Antibody Fv designs against a Sinobacterium dehydratase

A glutamate on a β-strand, with an aspartate close by on either side, marked this site on the 3-hydroxymyristoyl/3-hydroxydecanoyl-(acyl carrier protein) dehydratase of Sinobacterium. Neighbouring strands, loops and the end of a helix completed the surface. All structures and binding outcomes here were computed, and none was measured.

Target sequence: MINQLPTVISCDEVDGGVVLALAIDMDIPCVQGHFPDISVVPGVAQVDWVMQLARRQLALQGRFAGMDAIKFQQLLRPGMHCQLTLEWLEAKRQLRFRYVDGDAVFSSGRIHLAAS

Starting Fv: VH: QVQLVQSGGEVKKPGASVKVSCKASGYTSTRGNLSWVRQAPGQGLEWMGWINLIAGQTNYEQKFQGRVTMTTDTSTGTAYMELRSLTSDDTAVYYCARKFKAKSPFDPASGFGVWGQGTTVTVSS VL: DIQLTQSPDSLAVSLGERATINCKSSQSLYYSSYNKNMLAWYQQKPGQPPKLLIYWASTRASGVPDRFSGSGSGTDFTLTISSLQAEDVAVYYCQQILLGRYTFGGGTKVDIK

Predicted starting complex, target first:
Amino acid sequence: MINQLPTVISCDEVDGGVVLALAIDMDIPCVQGHFPDISVVPGVAQVDWVMQLARRQLALQGRFAGMDAIKFQQLLRPGMHCQLTLEWLEAKRQLRFRYVDGDAVFSSGRIHLAAS
Amino acid sequence: QVQLVQSGGEVKKPGASVKVSCKASGYTSTRGNLSWVRQAPGQGLEWMGWINLIAGQTNYEQKFQGRVTMTTDTSTGTAYMELRSLTSDDTAVYYCARKFKAKSPFDPASGFGVWGQGTTVTVSS
Amino acid sequence: DIQLTQSPDSLAVSLGERATINCKSSQSLYYSSYNKNMLAWYQQKPGQPPKLLIYWASTRASGVPDRFSGSGSGTDFTLTISSLQAEDVAVYYCQQILLGRYTFGGGTKVDIK
């Protein structure tokens, strides 16, 4: 689907996960030709980035088994910097994510992984 | 009480390579980035780059691009820094360093709170 | 890249007197996402790795005595030792932690007069 990740500026450990500082490149492919008058990162790209980054940064295994509580509250655009908080709840096999910048929340959600 | 343990000192000839290891022990986890910092005798601190300990992604300081390779072995929790084509200007103490685990996801960025003991590399003919 | 300039290069201060070290950045270190100035201070004694003293320009790291304080914002920062002790003889470095590429100041050597 969408393969290019935003630039990871830093990765900091927190309880239960990591916080990634991200720079979204101005020419990132997921926005090109999709909405020529409006440059936004599509919601499907945001969820895809979460999965790729969580697998890499938290060494998560298991197949995607669903998602819920997905909210897109503010537009995320090329050229922005943001933080992506990734938290893994082992007992629930649940990945929680938030794309934020200070008090601004761009999106959040919960992703479920099956054991196989 | 050192949470990052580095390999021992080395003496090298010009043109050789050196590979320094850094292993987390005790409390220190493998999540997040680890930086390498060097210090020539009587000189200041020089950041060389970082490696993400799980993903292996790197970001090198421009000066070292092409001469440095940072790697990680996630099975042992060990990071490595290899510096090639050594000259006498590379004589230094090499440190690994990383940030403390953050108490709050809203304030994750801090200074380097955890340092290895340093590895002295001497380059002489 | 961001350059940090420390001043002075060295200073000698009588025991119990105030030591002041300056760090100037080539660009603002204010990071609006955290509402913090992304500057750290370190102490390094001979034969030892650096020790973190201050982060976010003014937050003391755990276990650091109250006589150490950091101040400043934007491009201009100060480390103050309010009453110099014998064990404070060291080299002090500032560091910017903005933008995922870190740089250090050149260091300031503090000695007893």
């Amino acid at each position: 689907m969408i393969n290019q990740l935003p630039t990871v500026i830093s990765c900091d450990e927190v309880d239960g996960g990591v916080v990634l500082a991200l720079a979204i490149d101005m020419d990132i492919p997921c926005v090109q030709g999709h909405f020529p008058d409006i440059s936004v990162v599509p919601g499907v790209a945001q969820v895809d980035w979460v999965m790729q980054l969580a697998r890499r940064q938290l060494a998560l295994q298991g197949r995607f088994a669903g998602m819920d509580a997905i909210k897109f509250q503010q537009l995320l655009r090329p050229g922005m910097h943001c933080q992506l908080t990734l938290e893994w709840l082992e007992a629930k096999r649940q990945l929680r994510f938030r794309y934020v910048d200070g008090d601004a929340v761009f999106s959040s959600g919960r992703i479920h992984l099956a054991a196989s | 009480q050192v949470q990052l343990v580095q390999s021992g000192g080395e003496v090298k000839k010009p043109g050789a390579s050196v590979k320094v290891s850094c292993k987390a022990s005790g409390y220190t986890s493998t999540r997040g980035n680890l930086s390498w910092v060097r210090q020539a005798p009587g000189q200041g601190l020089e950041w060389m780059g970082w490696i993400n300990l799980i993903a292996g992604q790197t970001n090198y300081e421009q000066k070292f691009q092409g001469r440095v390779t940072m790697t990680t072995d996630t099975s042992t929790g060990t990071a490595y820094m290899e510096l090639r084509s050594l000259t006498s200007d590379d004589t230094a103490v090499y440190y690994c360093a990383r940030k403390f685990k953050a108490k709050s996801p809203f304030d994750p960025a801090s200074g380097f709170g955890v340092w290895g003991q340093g590895t002295t590399v001497t380059v002489s003919s | 890249d961001i350059q940090l300039t420390q001043s002075p290069d060295s200073l000698a201060v009588s025991l119990g007197e105030r030591a002041t070290i300056n760090c100037k950045s080539s660009q603002s270190l204010y990071y609006s996402s955290y509402n913090k100035n992304m500057l750290a201070w370190y102490q390094q004694k001979p034969g030892q790795p650096p020790k973190l003293l201050i982060y976010w320009a003014s937050t003391r790291a755990s276990g650091v005595p109250d006589r150490f304080s950091g101040s400043g914002s934007g491009t201009d920062f100060t480390l103050t030792i309010s009453s110099l002790q014998a064990e404070d003889v060291a080299v002090y470095y500032c560091q910017q932690i903005l933008l995922g590429r870190y740089t250090f100041g050149g260091g300031t050597k503090v000695d007893i007069k």

Each design was made from, and compared with, the best one so far, called the template. Numbering is sequential along each chain. Binder residues are labelled VH or VL.

Design 1 combined VH Asn33Asp, VH Ala102Arg and VL Asn35Tyr. VH Asn33 and Ala102 had formed backbone hydrogen bonds with target Cys11 and Glu13, respectively, while VL Asn35 had no stable contact. Binding was expected to be stronger, and this became the template. Both backbone bonds survived, and VH Asp33 gained a further bond to the target Cys11 backbone. VH Arg102 formed a salt bridge with target Asp12 and lay against Val14 and Val19, while VL Tyr35 stayed unengaged. Arginine plausibly suited a patch mixing acidic and nonpolar groups, but no substitution was tested alone.

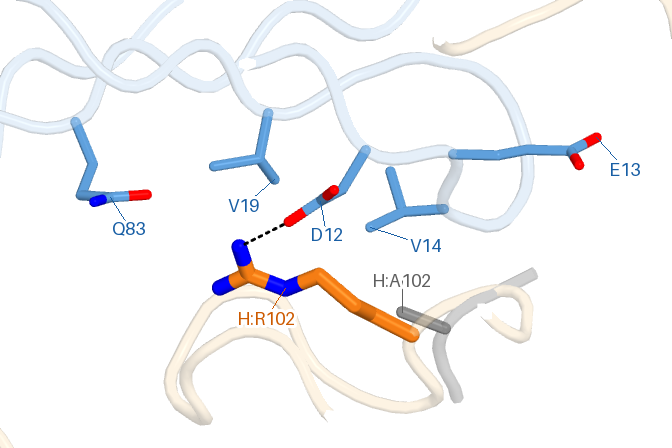
VH Ala102Arg, with the old side chain in gray, the new one in orange, and target Asp12, Glu13, Val14, Val19 and Gln83 in blue. Only one of the repeated predictions is pictured each time, with dashes for its possible hydrogen bonds; a bond that most other predictions lack is treated as absent in the text.

Design 2 paired VH Ser29Tyr with VH Gly32Leu in CDR-H1. The serine had hydrogen-bonded to target Glu13, and the glycine had grazed Cys11 and Glu13. Predicted affinity fell sharply. VH Tyr29 made no lasting contact, and VH Leu32 pressed against target Asp12 and Glu13. Losing the hydrogen bond and placing a nonpolar group beside acidic residues may both have hurt.

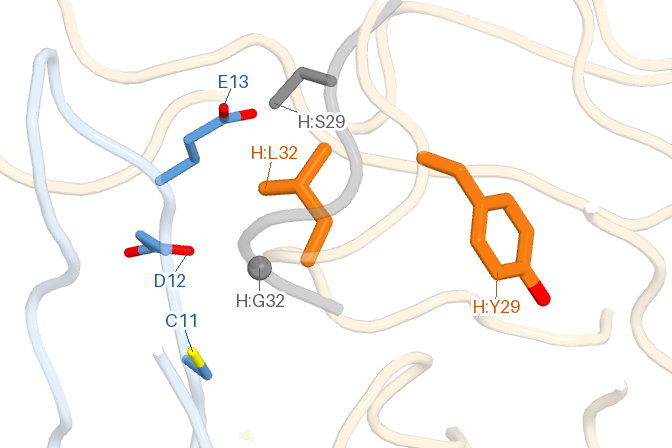
VH Gly32Leu and Ser29Tyr with target Cys11, Asp12 and Glu13.

Design 3 made VH Ser29Thr alone, again replacing the partner of target Glu13. Modelled binding was essentially unaltered, so the template stood. Threonine preserved the hydrogen bond, suggesting that either small hydroxyl side chain could serve.

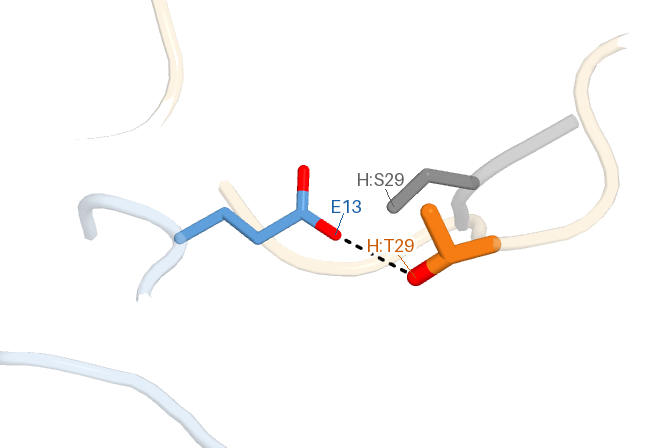
VH Ser29Thr with target Glu13.

Design 4 carried VH Gly32Gln and VL Tyr34Phe. The glycine had only brushed the acidic strand, and the tyrosine had rested on target Gln83 and Gly102. The prediction showed no real difference, and neither substitution was kept. VH Gln32 hydrogen-bonded to target Asp12 and the backbone of Cys11 and Glu13, while VL Phe34 still touched Gln83. VH position 32 apparently had room for a polar side chain, though the added bonds brought no net benefit.

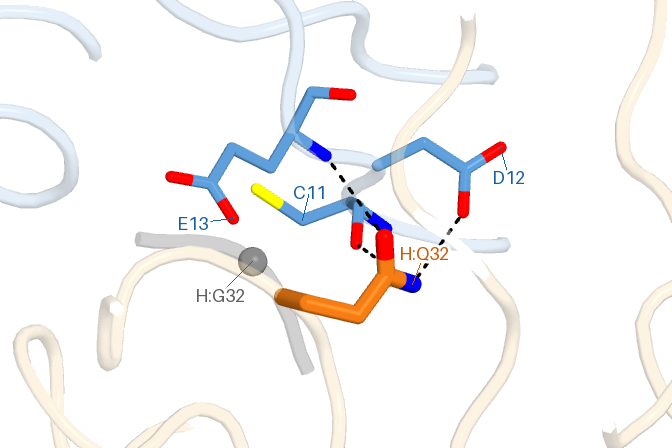
VH Gly32Gln with target Cys11, Asp12 and Glu13.

Design 5 combined the reversion VH Asp33Asn with VH Pro105Gly in CDR-H3. The aspartate had bonded to the target Cys11 backbone, and the proline had lightly touched Val19 and Thr85. Binding was expected to be much weaker than the template's. VH Asn33 kept the backbone pairing but lost the extra bond, VH Gly105 only skimmed the surface, and VH Arg102 lost contact with target Val19. The missing bond, a more flexible loop, or both could have been responsible.

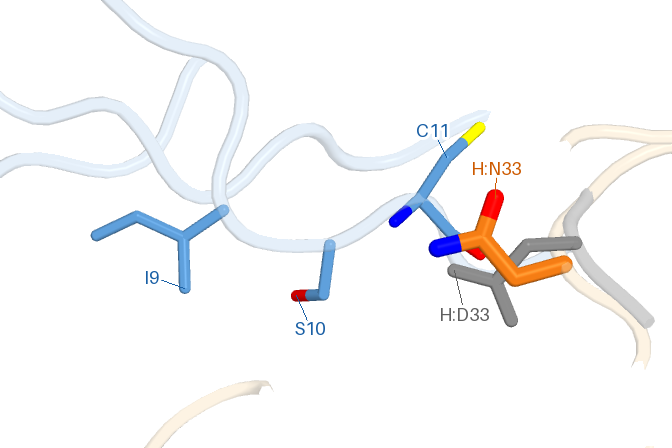
VH Asp33Asn with target Ile9, Ser10 and Cys11.

Design 6 introduced VL Ser33Arg in CDR-L1, where the serine had hydrogen-bonded to target Asp101. Predicted affinity stayed about the same, and the serine was retained. The arginine formed a salt bridge with that aspartate, and VL Tyr31 switched its hydrogen bond from target Gln83 to Asp101. Trading one polar interaction for another probably left little to gain.

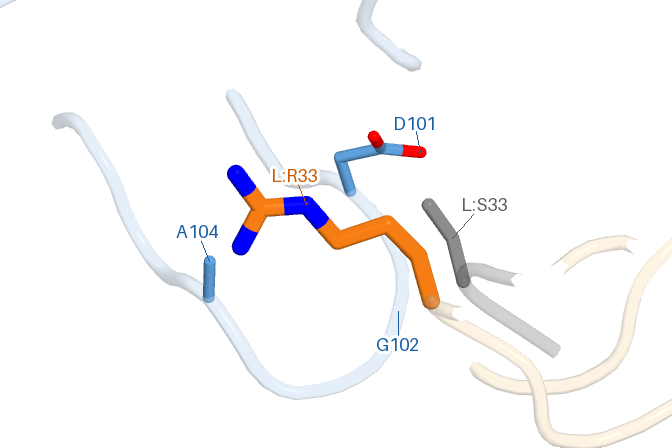
VL Ser33Arg with target Asp101, Gly102 and Ala104.

Design 7 made VH Pro105Phe, replacing the proline that had grazed target Val19 and Thr85. Modelled binding improved, and this became the template. The phenylalanine lay across target Val14, Val19, Thr85, Leu86 and Glu87, and VH Arg98 gained a salt bridge to Glu13. The broad ring probably covered a partly nonpolar sheet surface that proline and glycine were too small to bury.

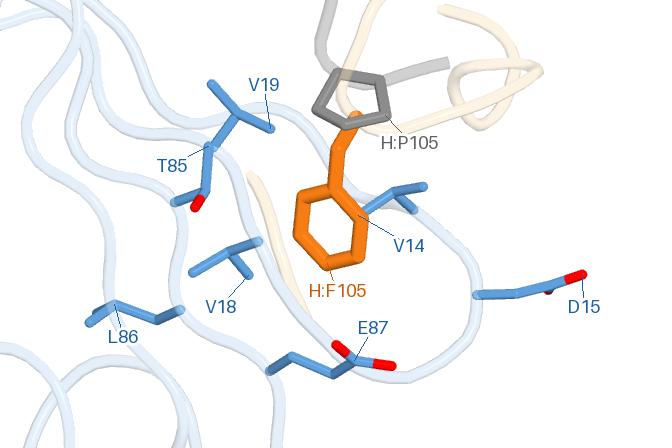
VH Pro105Phe with target Val14, Val19, Thr85, Leu86, Glu87 and nearby residues.

Design 8 tested VL Tyr102Leu in CDR-L3, where the tyrosine had made only glancing contact with target Ser10. The likely effect on affinity was negligible, and the template was unchanged. The leucine had no stable partner, and VH contacts with target Val8, Ile9 and Val14 lapsed. The tyrosine seemed to be peripheral.

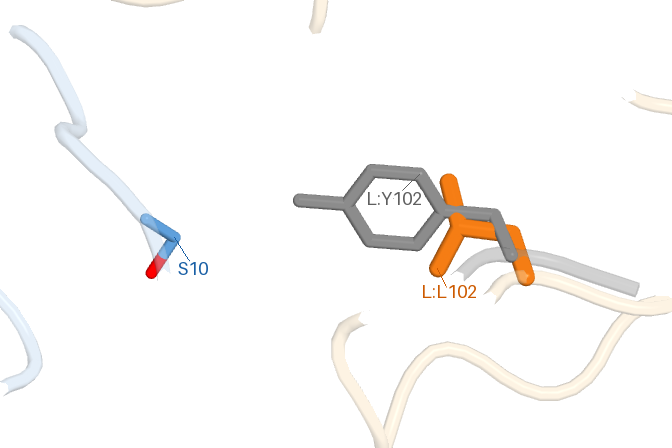
VL Tyr102Leu with target Ser10.

Design 9 paired VH Trp50Asp with VH Ile54Arg in CDR-H2. The tryptophan had rested on target Ile9 and bonded to its backbone, and the isoleucine had brushed Arg56, Gln57 and Ala59. Stronger binding was expected, making this the new template. VH Asp50 had no persistent contact, but VH Asn59 took over the bond to target Ile9. VH Arg54 settled against target Gln57, perhaps because a long, polar side chain fitted the helix end better.

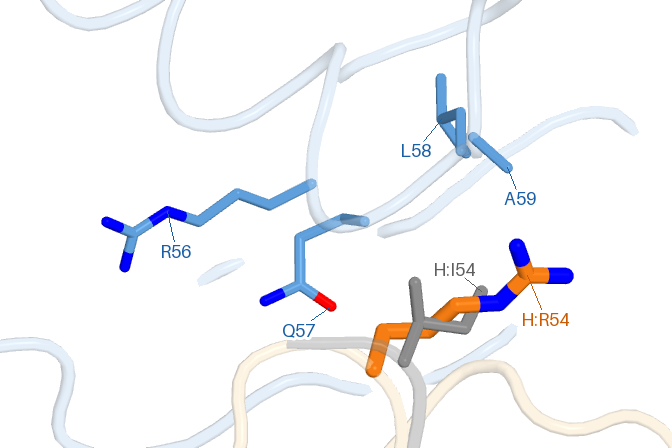
VH Ile54Arg with target Arg56, Gln57, Leu58 and Ala59.

Design 10 combined VH Asp50Trp, Gln57Glu and Phe100Leu. Of the old residues, only VH Gln57 had engaged the target, touching Val8 and bonding to its backbone. Predicted affinity held level, and none was adopted. VH Glu57 exchanged that bond for a salt bridge with target Arg56, VH Trp50 grazed Val8 to Ser10, and VH Leu100 stayed clear. VH Asn59 lost its bond, and VH Asp33 sat near the like charge of target Asp12. Gains and losses may have cancelled.

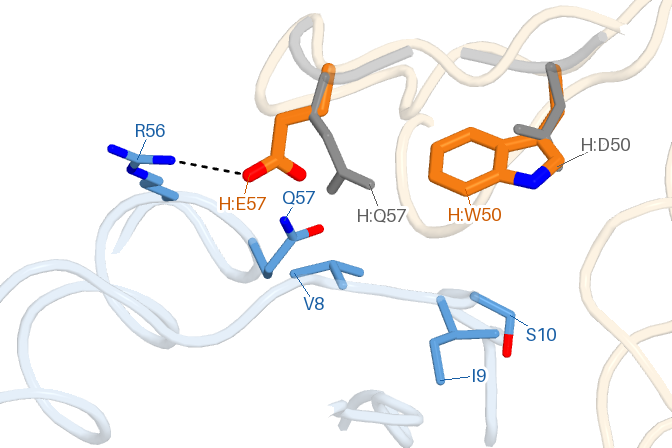
VH Gln57Glu and Asp50Trp with target Val8, Ile9, Ser10, Arg56 and Gln57.

Design 11 made VH Asp50Trp and VL Arg101Lys, both at positions without a stable target contact. Modelled binding was much as before, and the template stood. The tryptophan brushed target Val8 and Ile9, and the VH Asn59 bond again disappeared. The lysine preserved the charge and remained off the target, which probably explained its tolerance.

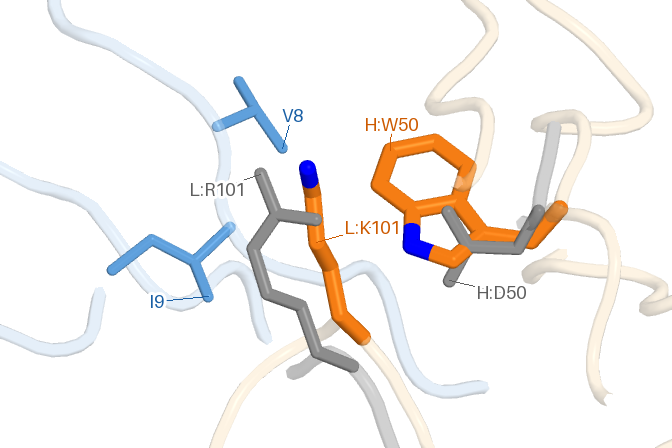
VH Asp50Trp and VL Arg101Lys with target Val8 and Ile9.

Design 12 carried VH Arg31Tyr and VH Asn52Asp. The arginine had lain against target Glu13, Val18 and Leu58, and the asparagine had hydrogen-bonded to target Gln57. The prediction pointed to a loss in affinity. Both replacements kept those contacts, and VH Asp52 also touched target Cys11, but VH Gln57 lost its bond to Val8. Removing a positive charge and adding a negative one near the acidic strand was a plausible cause. VH Asp33 also approached target Asp12, although design 10 had tolerated that.

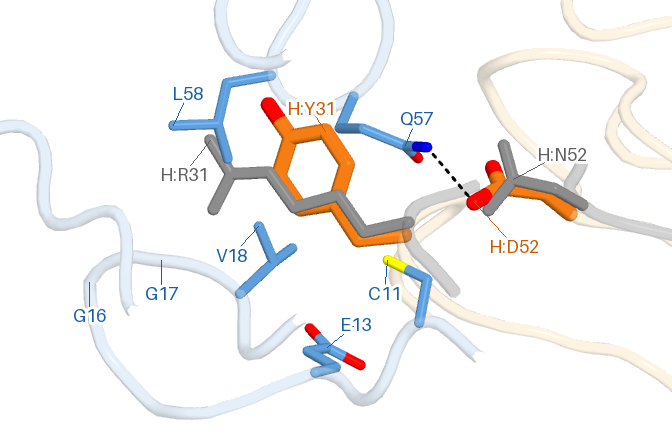
VH Arg31Tyr and Asn52Asp with target Cys11, Glu13, Val18, Gln57, Leu58 and nearby residues.

Design 13 made VH Asp50Trp alone, replacing an aspartate with no lasting target contact. Binding was expected to be on par with the template's, so the aspartate stayed. The tryptophan again skimmed target Val8 and Ile9, and the VH Asn59 bond was lost. Since either residue served at VH position 50, the predicted gain in design 9 most likely came from VH Ile54Arg.

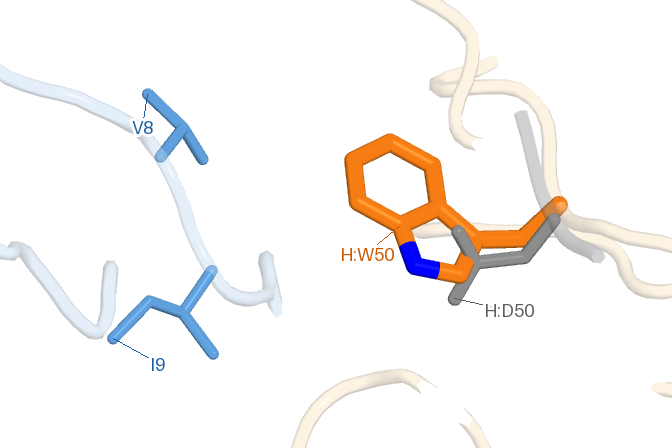
VH Asp50Trp with target Val8 and Ile9.

Design 14 combined VH Ser29Leu, VH Phe106Ile and VL Tyr34Phe. The serine had bonded to target Glu13, the phenylalanine had grazed target Arg98, and the tyrosine now both touched and bonded to target Gln83. Predicted affinity went down. VH Leu29 and Ile106 had no stable contacts, and VL Phe34 touched Gln83 without the hydrogen bond. The lost Glu13 bond, shared with design 2, was a likely contributor, though the substitutions were not separated.

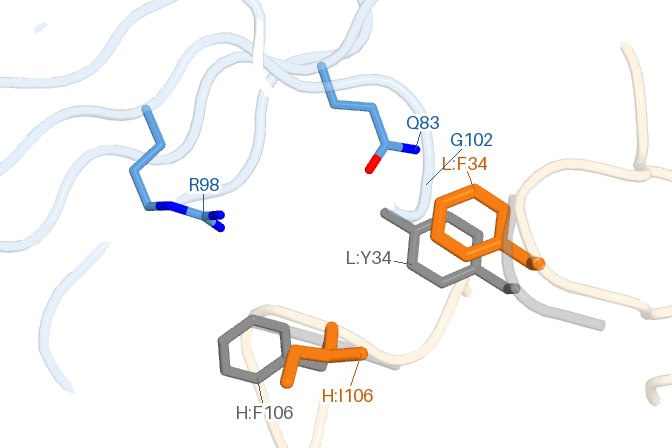
VL Tyr34Phe and VH Phe106Ile with target Gln83, Arg98 and Gly102.

Design 9 was the best overall, with a confidently modelled interface and far stronger predicted binding than the starting Fv. It carried VH Asn33Asp, Trp50Asp, Ile54Arg, Ala102Arg and Pro105Phe, plus VL Asn35Tyr, which in this complex hydrogen-bonded to target Asp103.

Final Fv: VH: QVQLVQSGGEVKKPGASVKVSCKASGYTSTRGDLSWVRQAPGQGLEWMGDINLRAGQTNYEQKFQGRVTMTTDTSTGTAYMELRSLTSDDTAVYYCARKFKRKSFFDPASGFGVWGQGTTVTVSS VL: DIQLTQSPDSLAVSLGERATINCKSSQSLYYSSYYKNMLAWYQQKPGQPPKLLIYWASTRASGVPDRFSGSGSGTDFTLTISSLQAEDVAVYYCQQILLGRYTFGGGTKVDIK

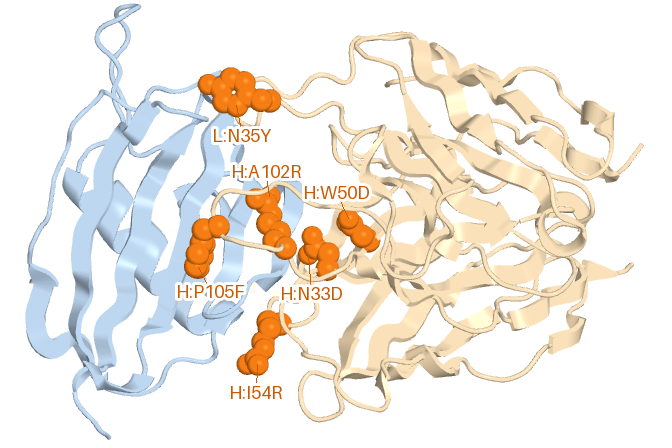
The final complex, with the target in pale blue, the binder in pale orange and the side chains that differ from the start as orange spheres.

The predictions favored a binder that met the acidic strand with positive charges and hydrogen bonds. VH Lys99 and Arg102 paired with target Asp12, VH Lys101 paired with Asp15, and serine or threonine at VH 29 served Glu13. Backbone bonds from VH 33 and 102 held the strand, with aspartate and arginine at those positions in the best design. The clearest preferences were a large aromatic at VH 105, over target Val14, Val19 and Thr85, and arginine at VH 54, against target Gln57. Hydroxyl side chains at VL 31, 33, 34 and 35 met target Gln83 and Asp101 to Asp103, while VH 50 and VL 102 tolerated the alternatives tried.

The predictions argued against bulky residues at VH 29, leucine at VH 32, glycine at VH 105 with asparagine at VH 33, and a shift toward negative charge at VH 31 and 52, although each warning came from combined substitutions. Extra hydrogen bonds or salt bridges did not by themselves ensure stronger predicted binding.